# Side-Chain Choices in a Nanobody Against a Secreted Nonomuraea Protein

## The target and its site

The target is a secreted protein from the bacterium Nonomuraea, and the sequence shown may be one domain of it. The binder is a nanobody, a single antibody domain that usually meets its target through three variable loops, CDR1 to CDR3. Residues are numbered sequentially along each chain as shown.

Target sequence: MQTTWRRIQAGAAAVGAAAAITFGVPAEAQAAVGWLHFSGHDSVLDPPKGCHRMWAPEMTVVNNTDATVSFYGDVECFTNATAIIHSGKQGPVRKLTQSYLVWR

Starting nanobody sequence: EVQLVESGGGLVQPGGSLRLSCAASGYTSSLEKMGWYRQAPGKGREFVAAILTGGDAWYADSVKGRFTISRDNSKNTVYLQMNSLRAEDTAVYYCAAKRAVDLDTTYWGQGTQVTVSS

Computed backbone of the complex, before any changes:
Amino acid sequence: MQTTWRRIQAGAAAVGAAAAITFGVPAEAQAAVGWLHFSGHDSVLDPPKGCHRMWAPEMTVVNNTDATVSFYGDVECFTNATAIIHSGKQGPVRKLTQSYLVWR
Amino acid sequence: EVQLVESGGGLVQPGGSLRLSCAASGYTSSLEKMGWYRQAPGKGREFVAAILTGGDAWYADSVKGRFTISRDNSKNTVYLQMNSLRAEDTAVYYCAAKRAVDLDTTYWGQGTQVTVSS
């Protein structure tokens, strides 16, 4: 007769809501919520905040996330900004993109 | 209208550590992105590290694992902890800042010299 300890682990998994606080990253390390679409490239669900590398000559971007996304000709998301696509907006990025920043 | 002042540069042996500071003054609200660039003799200015107001940070590949950027928003100050320094880290280190909504303007400090030599 097998007494399964999985039911006890399921209870421990329910306590994992408190452990989700333990696993919770600082608020600034959290992802944006929603879809980020790039013409000619795979879409990204819930993109992490911060700097992401990509290579795209020109594209249309649809920002269905709750964050602002900025686009850069450099690889470091800093001096060579080329476009900003705000939350809920879409538009062209008409120059080479080598990085994009997900932030606010 | 924004001034950036670096400090903490100096001479250090290979394998050593330094901590750079950059204090921002003037109209500093909305300086969302702060960071560090460096320029070695005879080379162009290269990216080192950047950090957002929220604490998200990123680094040049050449410094990952050795350098750590941090910021104290209450002091409008950004820091660069440089560990395991190498001769190729020798450069003038420049603080940089950008406002959240300004695509064009980057504010620059005057630079601080870091020299890694035995």

Structures and outcomes alike are computed: each design is judged from a predicted model of the complex, and nothing here is measured.

In the starting model, target Phe78 lies at the middle of the site. Binder Lys33 (CDR1), Tyr37 (framework), Ala50 (CDR2), and Ala96 and Lys98 (CDR3) all pack against it. The Lys33 side chain also hydrogen-bonds to target Tyr72 and to the backbone of Cys77 and Phe78. To one side, binder Trp58 and Leu52 (CDR2) cover target Leu101, and Trp58 reaches Cys51, Glu76 and Cys77 too. Binder Glu32 and Ala100 rest on target Trp103, while Leu103 (CDR3) meets target Ala81 and Ile84.

## Thr106→Phe

This replacement in CDR3 gives a far poorer predicted binder, so Thr106 stays. Thr106 only grazes target Phe78 and Thr79; with Phe106, the model no longer settles on a trustworthy arrangement. A likely reason is size: the large ring may not fit where a small side chain sat.

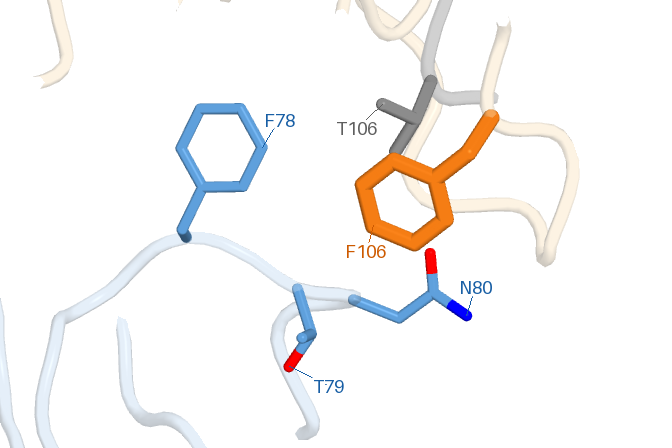
Close-up of Thr106→Phe near target Phe78, Thr79 and Asn80, with the old side chain gray, the new one orange and the target's residues blue. Only one of the repeated predictions is pictured each time, with dashes for its possible hydrogen bonds; the text goes by what most predictions agree on, which may be fewer bonds.

## Glu32→Trp

Changing this CDR1 residue leaves predicted binding about where it was, and the best design so far keeps Glu32. Glu32 packs against target Trp103. Trp32 does the same and adds Leu101, while binder Tyr37 gains a hydrogen bond to target Glu76. The contacts do not explain why these additions bring no predicted benefit.

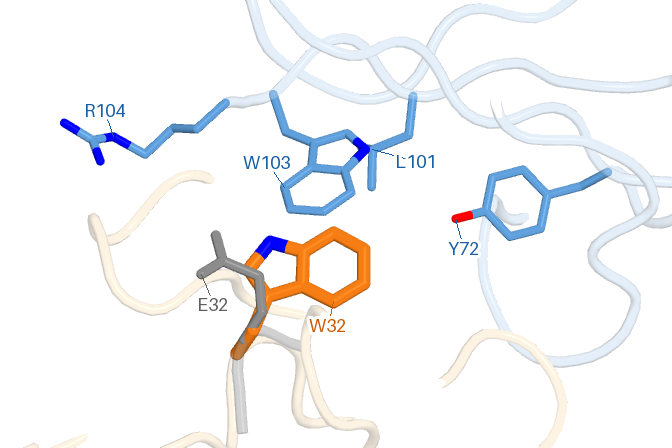
Close-up of Glu32→Trp with target Tyr72, Leu101, Trp103 and Arg104.

## Val101→Trp/Thr106→Asn

With these two CDR3 replacements together, the design comes out behind in the prediction, and neither is kept. Val101 has no lasting contact with the target, and Thr106 only brushes Phe78 and Thr79. The new model is too uncertain to place Trp101 or Asn106 reliably, so it cannot show which replacement does the harm.

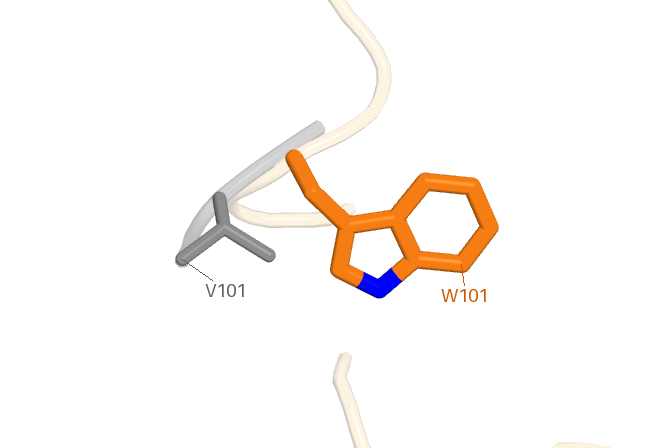
Close-up of Val101→Trp, with no target residue close enough to be drawn.

## Leu52→Trp

Predicted binding drops sharply with this CDR2 replacement, and Leu52 is retained. Leu52 packs against target Leu101, one nonpolar side chain against another. Trp is nonpolar over most of its surface as well, so its bulk is the likelier problem; the model finds no dependable placement for it.

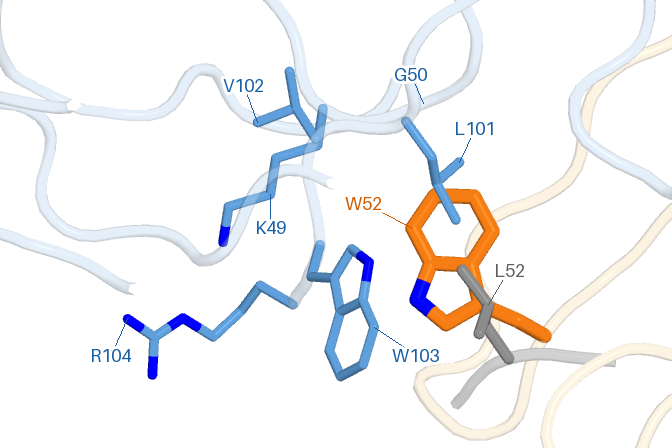
Close-up of Leu52→Trp with target Lys49, Gly50, Leu101, Val102, Trp103 and Arg104.

## Lys33→Leu/Gly54→Arg/Ala96→Trp

This trio, spread over CDR1, CDR2 and CDR3, is a much poorer predicted binder and is set aside. Lys33 is the residue that hydrogen-bonds to target Tyr72 and to the backbone of Cys77 and Phe78; Ala96 packs on Phe78, and Gly54 has no steady contact. Leu33 cannot make side-chain hydrogen bonds, which may contribute, but the shared result does not separate it from the other two.

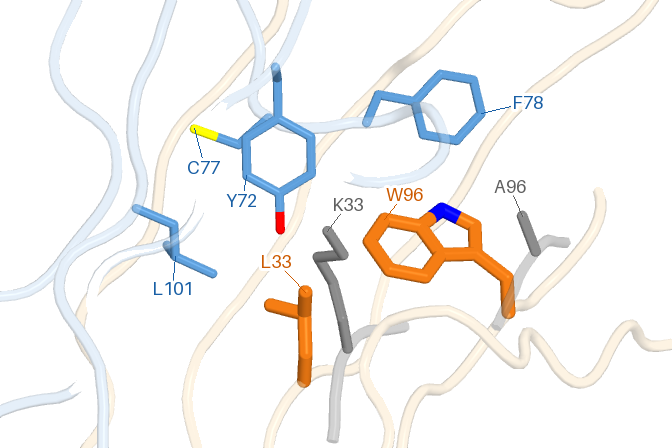
Close-up of Lys33→Leu and Ala96→Trp with target Tyr72, Cys77, Phe78 and Leu101.

## Gly35→Thr

A single small change in CDR1 puts the design far behind in the prediction, and Gly35 remains. Glycine has no side chain beyond a hydrogen and lightly touches target Phe78. Even the modest bulk of Thr35 leaves the model without a convincing pose, which suggests that space is tight here.

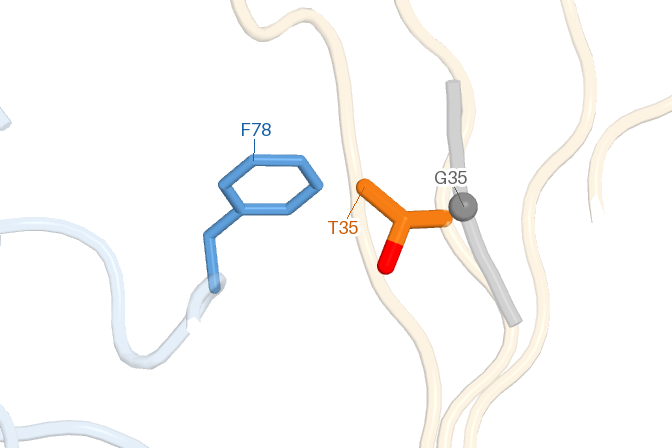
Close-up of Gly35→Thr beside target Phe78.

## Gly35→Lys/Ala96→Met/Thr106→Asp

The three replacements together make a far weaker predicted binder, and the best design so far is unchanged. All three original residues are small and lie near target Phe78, with Ala96 packing on it directly. Larger or charged side chains may crowd that area, but no reliable pose emerges, and the blame cannot be divided.

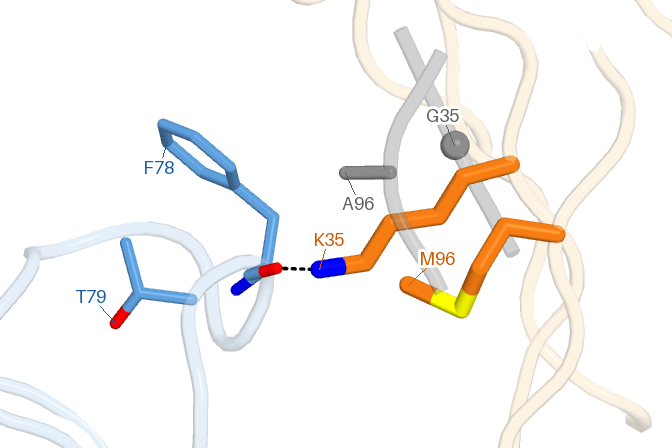
Close-up of Gly35→Lys and Ala96→Met with target Phe78 and Thr79.

## Glu32→Asn/Gly54→Tyr/Leu103→Val

This combination is ranked far lower in the prediction, and none of it is carried forward. Glu32 rests on target Trp103, Gly54 makes no steady contact, and Leu103 packs against Ala81 and Ile84. Val103 is still nonpolar but shorter, so it may fill that patch less well. With three changes and an unsettled model, this remains only a possibility.

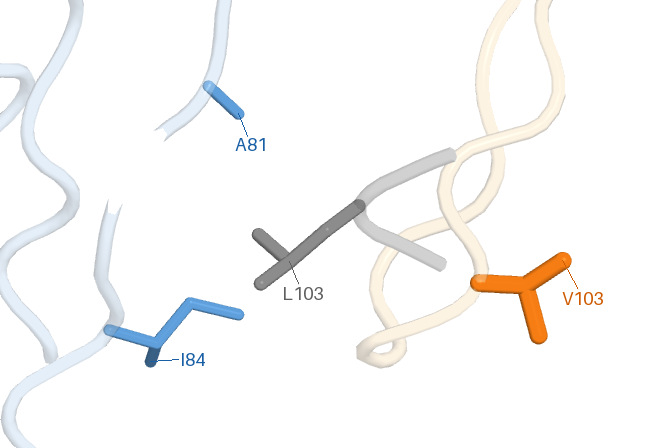
Close-up of Leu103→Val, the variant laid onto the earlier design's pose, with target Ala81 and Ile84.

## Glu32→Asp/Leu52→Phe/Ala100→Ile

Here too the predicted binding is much poorer, and all three original residues stay. Glu32 and Ala100 pack on target Trp103, and Leu52 on Leu101. Asp32 keeps the negative charge on a shorter side chain, whereas Phe52 and Ile100 add bulk. The model yields no firm pose, and the result belongs to the set as a whole.

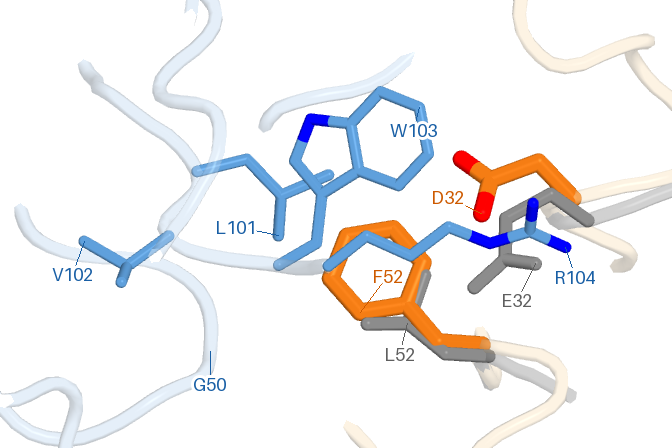
Close-up of Leu52→Phe and Glu32→Asp, the variant laid onto the earlier design's pose, with target Gly50, Leu101, Val102, Trp103 and Arg104.

## Asp56→Leu/Thr106→Asn

This pair, one replacement in CDR2 and one in CDR3, is a better predicted binder and becomes the best design so far. Asp56 just touches target Ala29 and Lys49; Leu56 packs against Lys49 and Gly50. Asn106 still only grazes Phe78. The whole pose shifts, costing Lys33 its hydrogen bond to the Phe78 backbone, Leu52 its packing on Leu101 and Ala100 its packing on Trp103. The new nonpolar contact at 56 may outweigh those losses, though the pair is not tested apart.

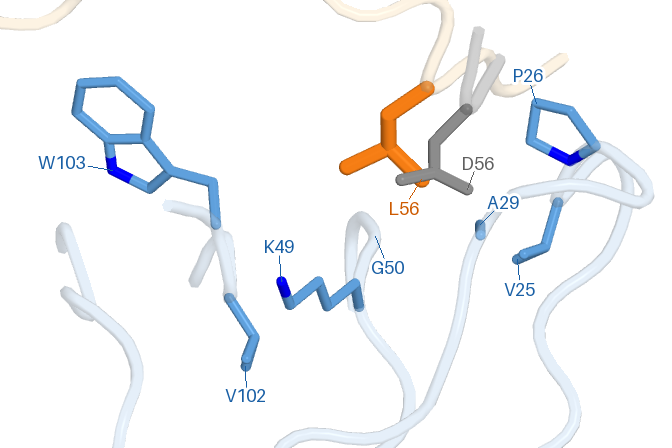
Close-up of Asp56→Leu with target Val25, Pro26, Ala29, Lys49, Gly50, Val102 and Trp103.

## Gly35→Gln/Lys98→Tyr

Together these replacements bring a large loss in predicted binding, so Gly35 and Lys98 remain. In the shifted pose, Lys98 (CDR3) packs on target Thr79 and hydrogen-bonds to Asn80, while Gly35 lightly touches Phe78. Neither new side chain is placed with confidence. Added bulk at 35 could be enough to cause this, but the part played by Tyr98 stays open.

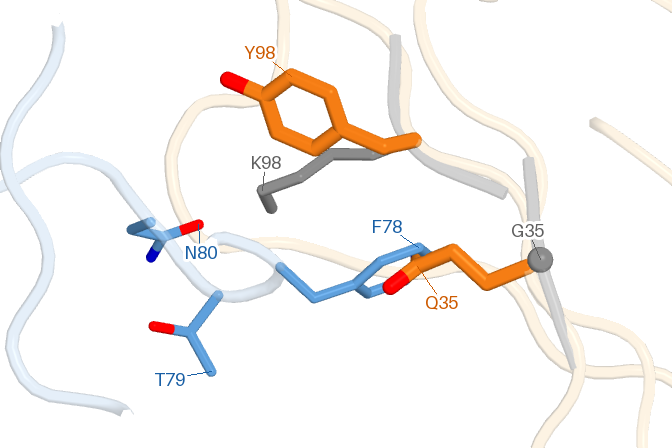
Close-up of Lys98→Tyr and Gly35→Gln, the variant laid onto the earlier design's pose, with target Phe78, Thr79 and Asn80.

## Gly35→Phe/Val101→Trp/Asp104→Gln

The triple replacement trails far behind in the prediction and is dropped. Before it, Gly35 grazes target Phe78, Val101 packs on Trp103 and Asp104 (CDR3) brushes Asn80. Afterwards no dependable pose remains. The big ring at 35 is a plausible cause, but this design says little about Trp101 or Gln104 individually.

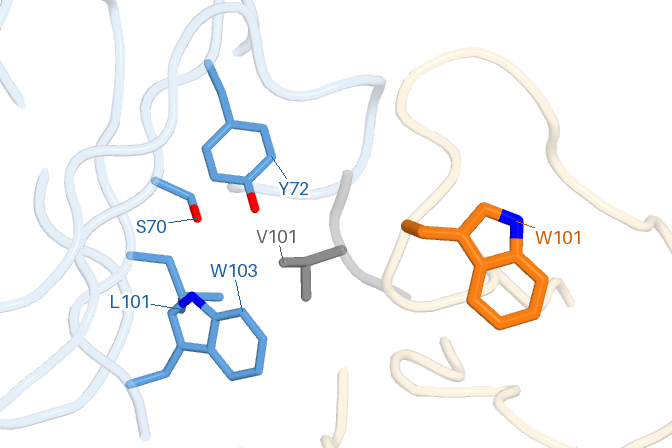
Close-up of Val101→Trp, the variant laid onto the earlier design's pose, with target Ser70, Tyr72, Leu101 and Trp103.

## Ala57→Gly

Predicted binding is essentially unchanged, and the best design so far keeps Ala57. This CDR2 residue has no steady target contact before or after. Elsewhere, binder Glu32 loses a salt bridge with target Arg104, yet the prediction barely responds, which suggests that this charge pair contributes little.

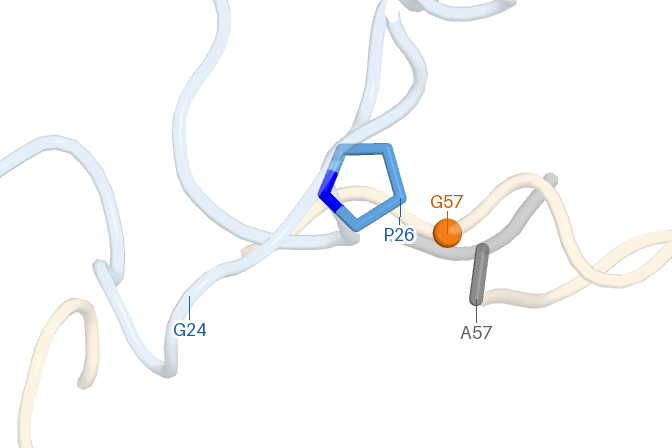
Close-up of Ala57→Gly with target Gly24 and Pro26.

## Gly54→Asp/Leu56→Phe/Asp104→Tyr

This set comes out ahead in the prediction, and all three replacements are carried forward. Phe56 packs on target Lys49 and Gly50 as Leu56 did, Asp54 lightly touches Arg104, and Tyr104 has no steady contact. As the pose shifts, Lys33 regains its hydrogen bond to the Phe78 backbone, Tyr37 packs on Thr79 and Leu103 on Ala81. Leu52 loses Trp103, and Lys98 its hydrogen bond to Asn80. The broader aromatic ring at 56 may help, but the gain cannot be assigned to one replacement.

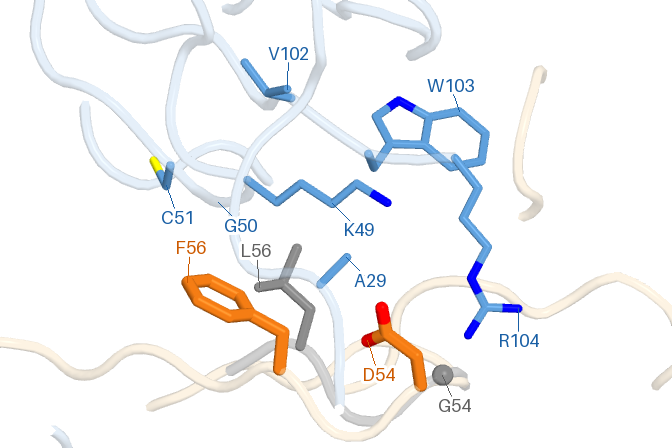
Close-up of Leu56→Phe and Gly54→Asp with target Ala29, Lys49, Gly50, Cys51, Val102, Trp103 and Arg104.

## Leu103→Asp

Changing this one CDR3 residue makes the design a far poorer predicted binder, and Leu103 stays. Leu103 packs along target Ala81, Thr82, Ala83 and Ile84; Asp103 holds none of them steadily. The pose moves and binder Tyr104 picks up Ala81 and Thr82, without rescuing the prediction. A charged side chain is probably a poor match for this largely nonpolar strand.

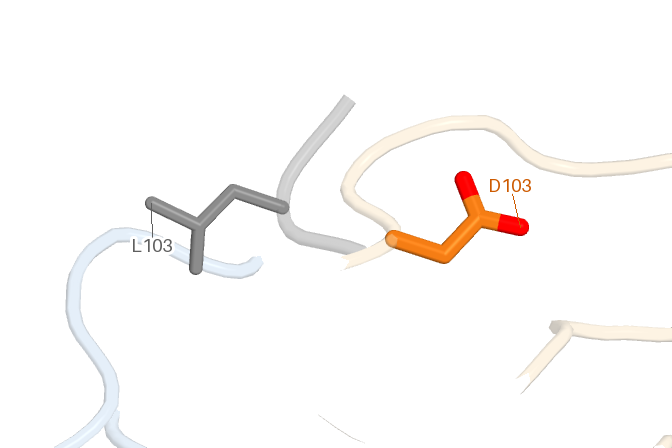
Close-up of Leu103→Asp, the old binder laid onto the new pose, with no target residue close enough to be drawn.

## Met34→Ile

Although both side chains are nonpolar, this CDR1 replacement costs a great deal of predicted binding, and Met34 is kept. Residue 34 lightly touches target Phe78 either way. What changes is the pose: Leu103 loses its packing on Ala81, Thr82 and Ala83. The different shape at 34 may disturb the binder's placement, although its own contacts do not show how.

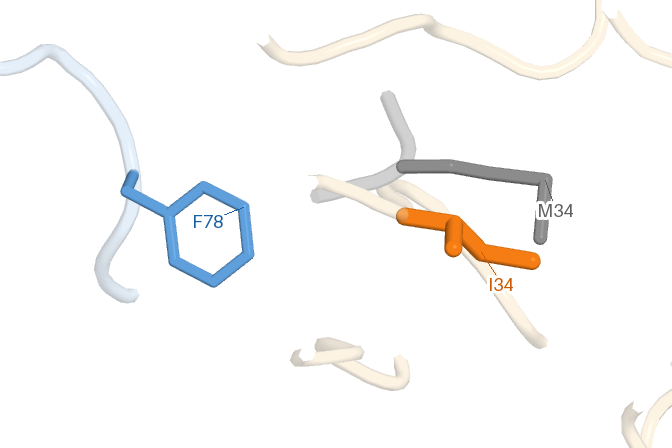
Close-up of Met34→Ile beside target Phe78.

## Val101→Trp

Made alone on the best design so far, this CDR3 replacement gives a better predicted binder and is carried forward. Val101 hardly meets target Ile84, whereas Trp101 packs against Thr68, Ile84, His86 and Trp103. Binder Leu52 also regains Trp103, and Asp54 forms a salt bridge with Lys49. The large aromatic surface plausibly suits this mixed, partly aromatic patch.

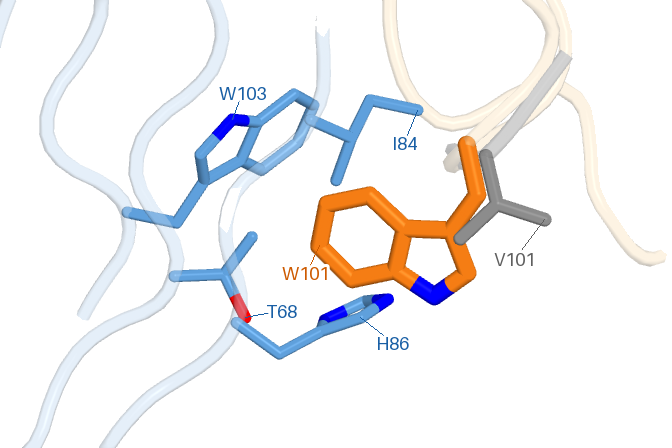
Close-up of Val101→Trp with target Thr68, Ile84, His86 and Trp103.

## Trp58→Ile/Asn106→Arg

Predicted binding falls steeply with this pair, and both original residues remain. Trp58 (CDR2) packs on target Cys51, Cys77 and Leu101, and its side chain hydrogen-bonds to the Glu76 backbone. Asn106 now packs on Thr79 and hydrogen-bonds to its backbone. Ile58 cannot replace the Trp58 hydrogen bond, a likely part of the loss, but Arg106 changes at the same time and no firm pose is found.

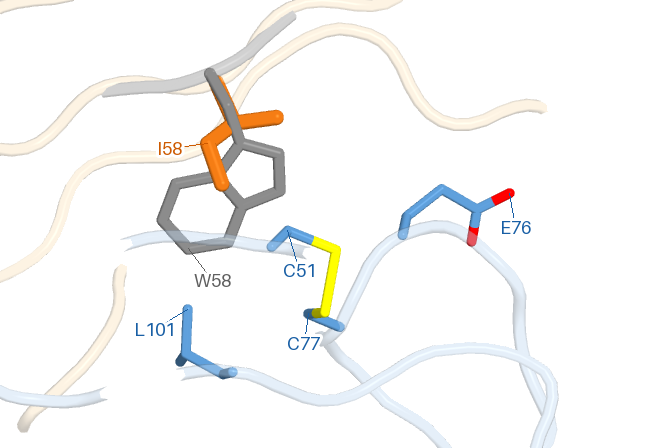
Close-up of Trp58→Ile, the variant laid onto the earlier design's pose, with target Cys51, Glu76, Cys77 and Leu101.

## Asp54→Ser/Asn106→Leu

This design is also far behind in the prediction, and neither replacement is kept. Ser54 gives up the salt bridge with target Lys49. Leu106 packs on Phe78 but loses the hydrogen bond to the Thr79 backbone, and binder Trp108 no longer packs on Thr79. Leu52 moves from Trp103 to Leu101, and Ala100 gains Trp103. Losing two polar interactions may explain the drop, without showing which matters more.

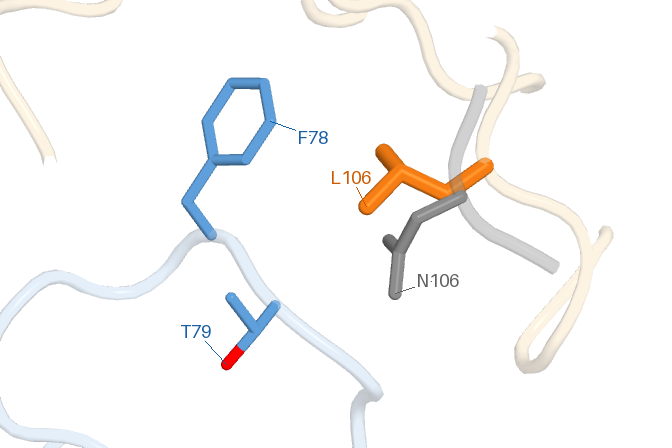
Close-up of Asn106→Leu with target Phe78 and Thr79.

## The finished design

The best design overall is the one that gained Trp101. It differs from the starting nanobody by Gly54→Asp, Asp56→Phe, Val101→Trp, Asp104→Tyr and Thr106→Asn, and is a far better predicted binder than that start. Whether it binds in reality is unknown.

Final nanobody sequence: EVQLVESGGGLVQPGGSLRLSCAASGYTSSLEKMGWYRQAPGKGREFVAAILTDGFAWYADSVKGRFTISRDNSKNTVYLQMNSLRAEDTAVYYCAAKRAWDLYTNYWGQGTQVTVSS

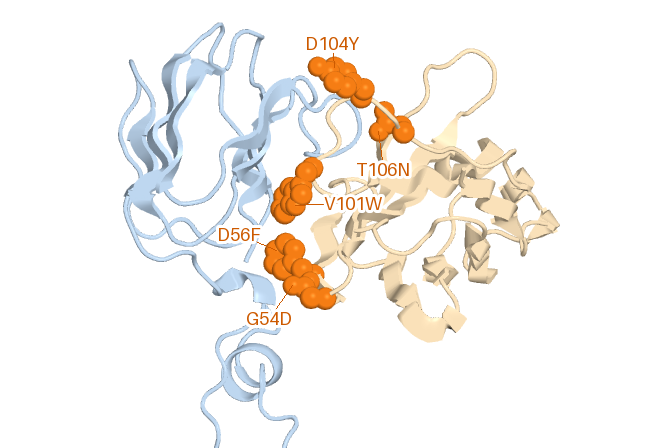
The whole final complex, with the target pale blue, the binder pale orange and the side chains that differ from the start shown as orange spheres.

## What this target wants from a binder

The predictions favor a snug center around target Phe78. Binder position 35 should stay glycine: Thr alone is heavily penalized, and every larger residue tried there appears in a failing combination. Met34 is also best left alone. Lys33, with its hydrogen bonds, and the small Ala96 look worth keeping, though they were changed only alongside other residues.

Around that center, the predictions favor nonpolar and aromatic side chains matched to each patch. Position 103 wants leucine against the Ala81 to Ile84 strand, and a charge there is to be avoided. Position 52 wants leucine rather than tryptophan; phenylalanine fared badly too, but only in company. Position 101 rewards tryptophan in the final setting, though not in the earlier combinations. Phe56 over Lys49 and Gly50, and Trp58 near Leu101, fit the same pattern with less certainty, since neither was isolated.

At the edges, polar groups seem useful where they find partners: Asp54 with Lys49, and Asn106 with the Thr79 backbone. Phenylalanine at 106 did badly in the starting design, while the evidence against leucine, arginine and aspartate there comes only from combinations. Position 32 is more forgiving, since tryptophan does about as well as glutamate. The general lesson is to fill the outer patches with well-matched surfaces while leaving the tight center uncrowded.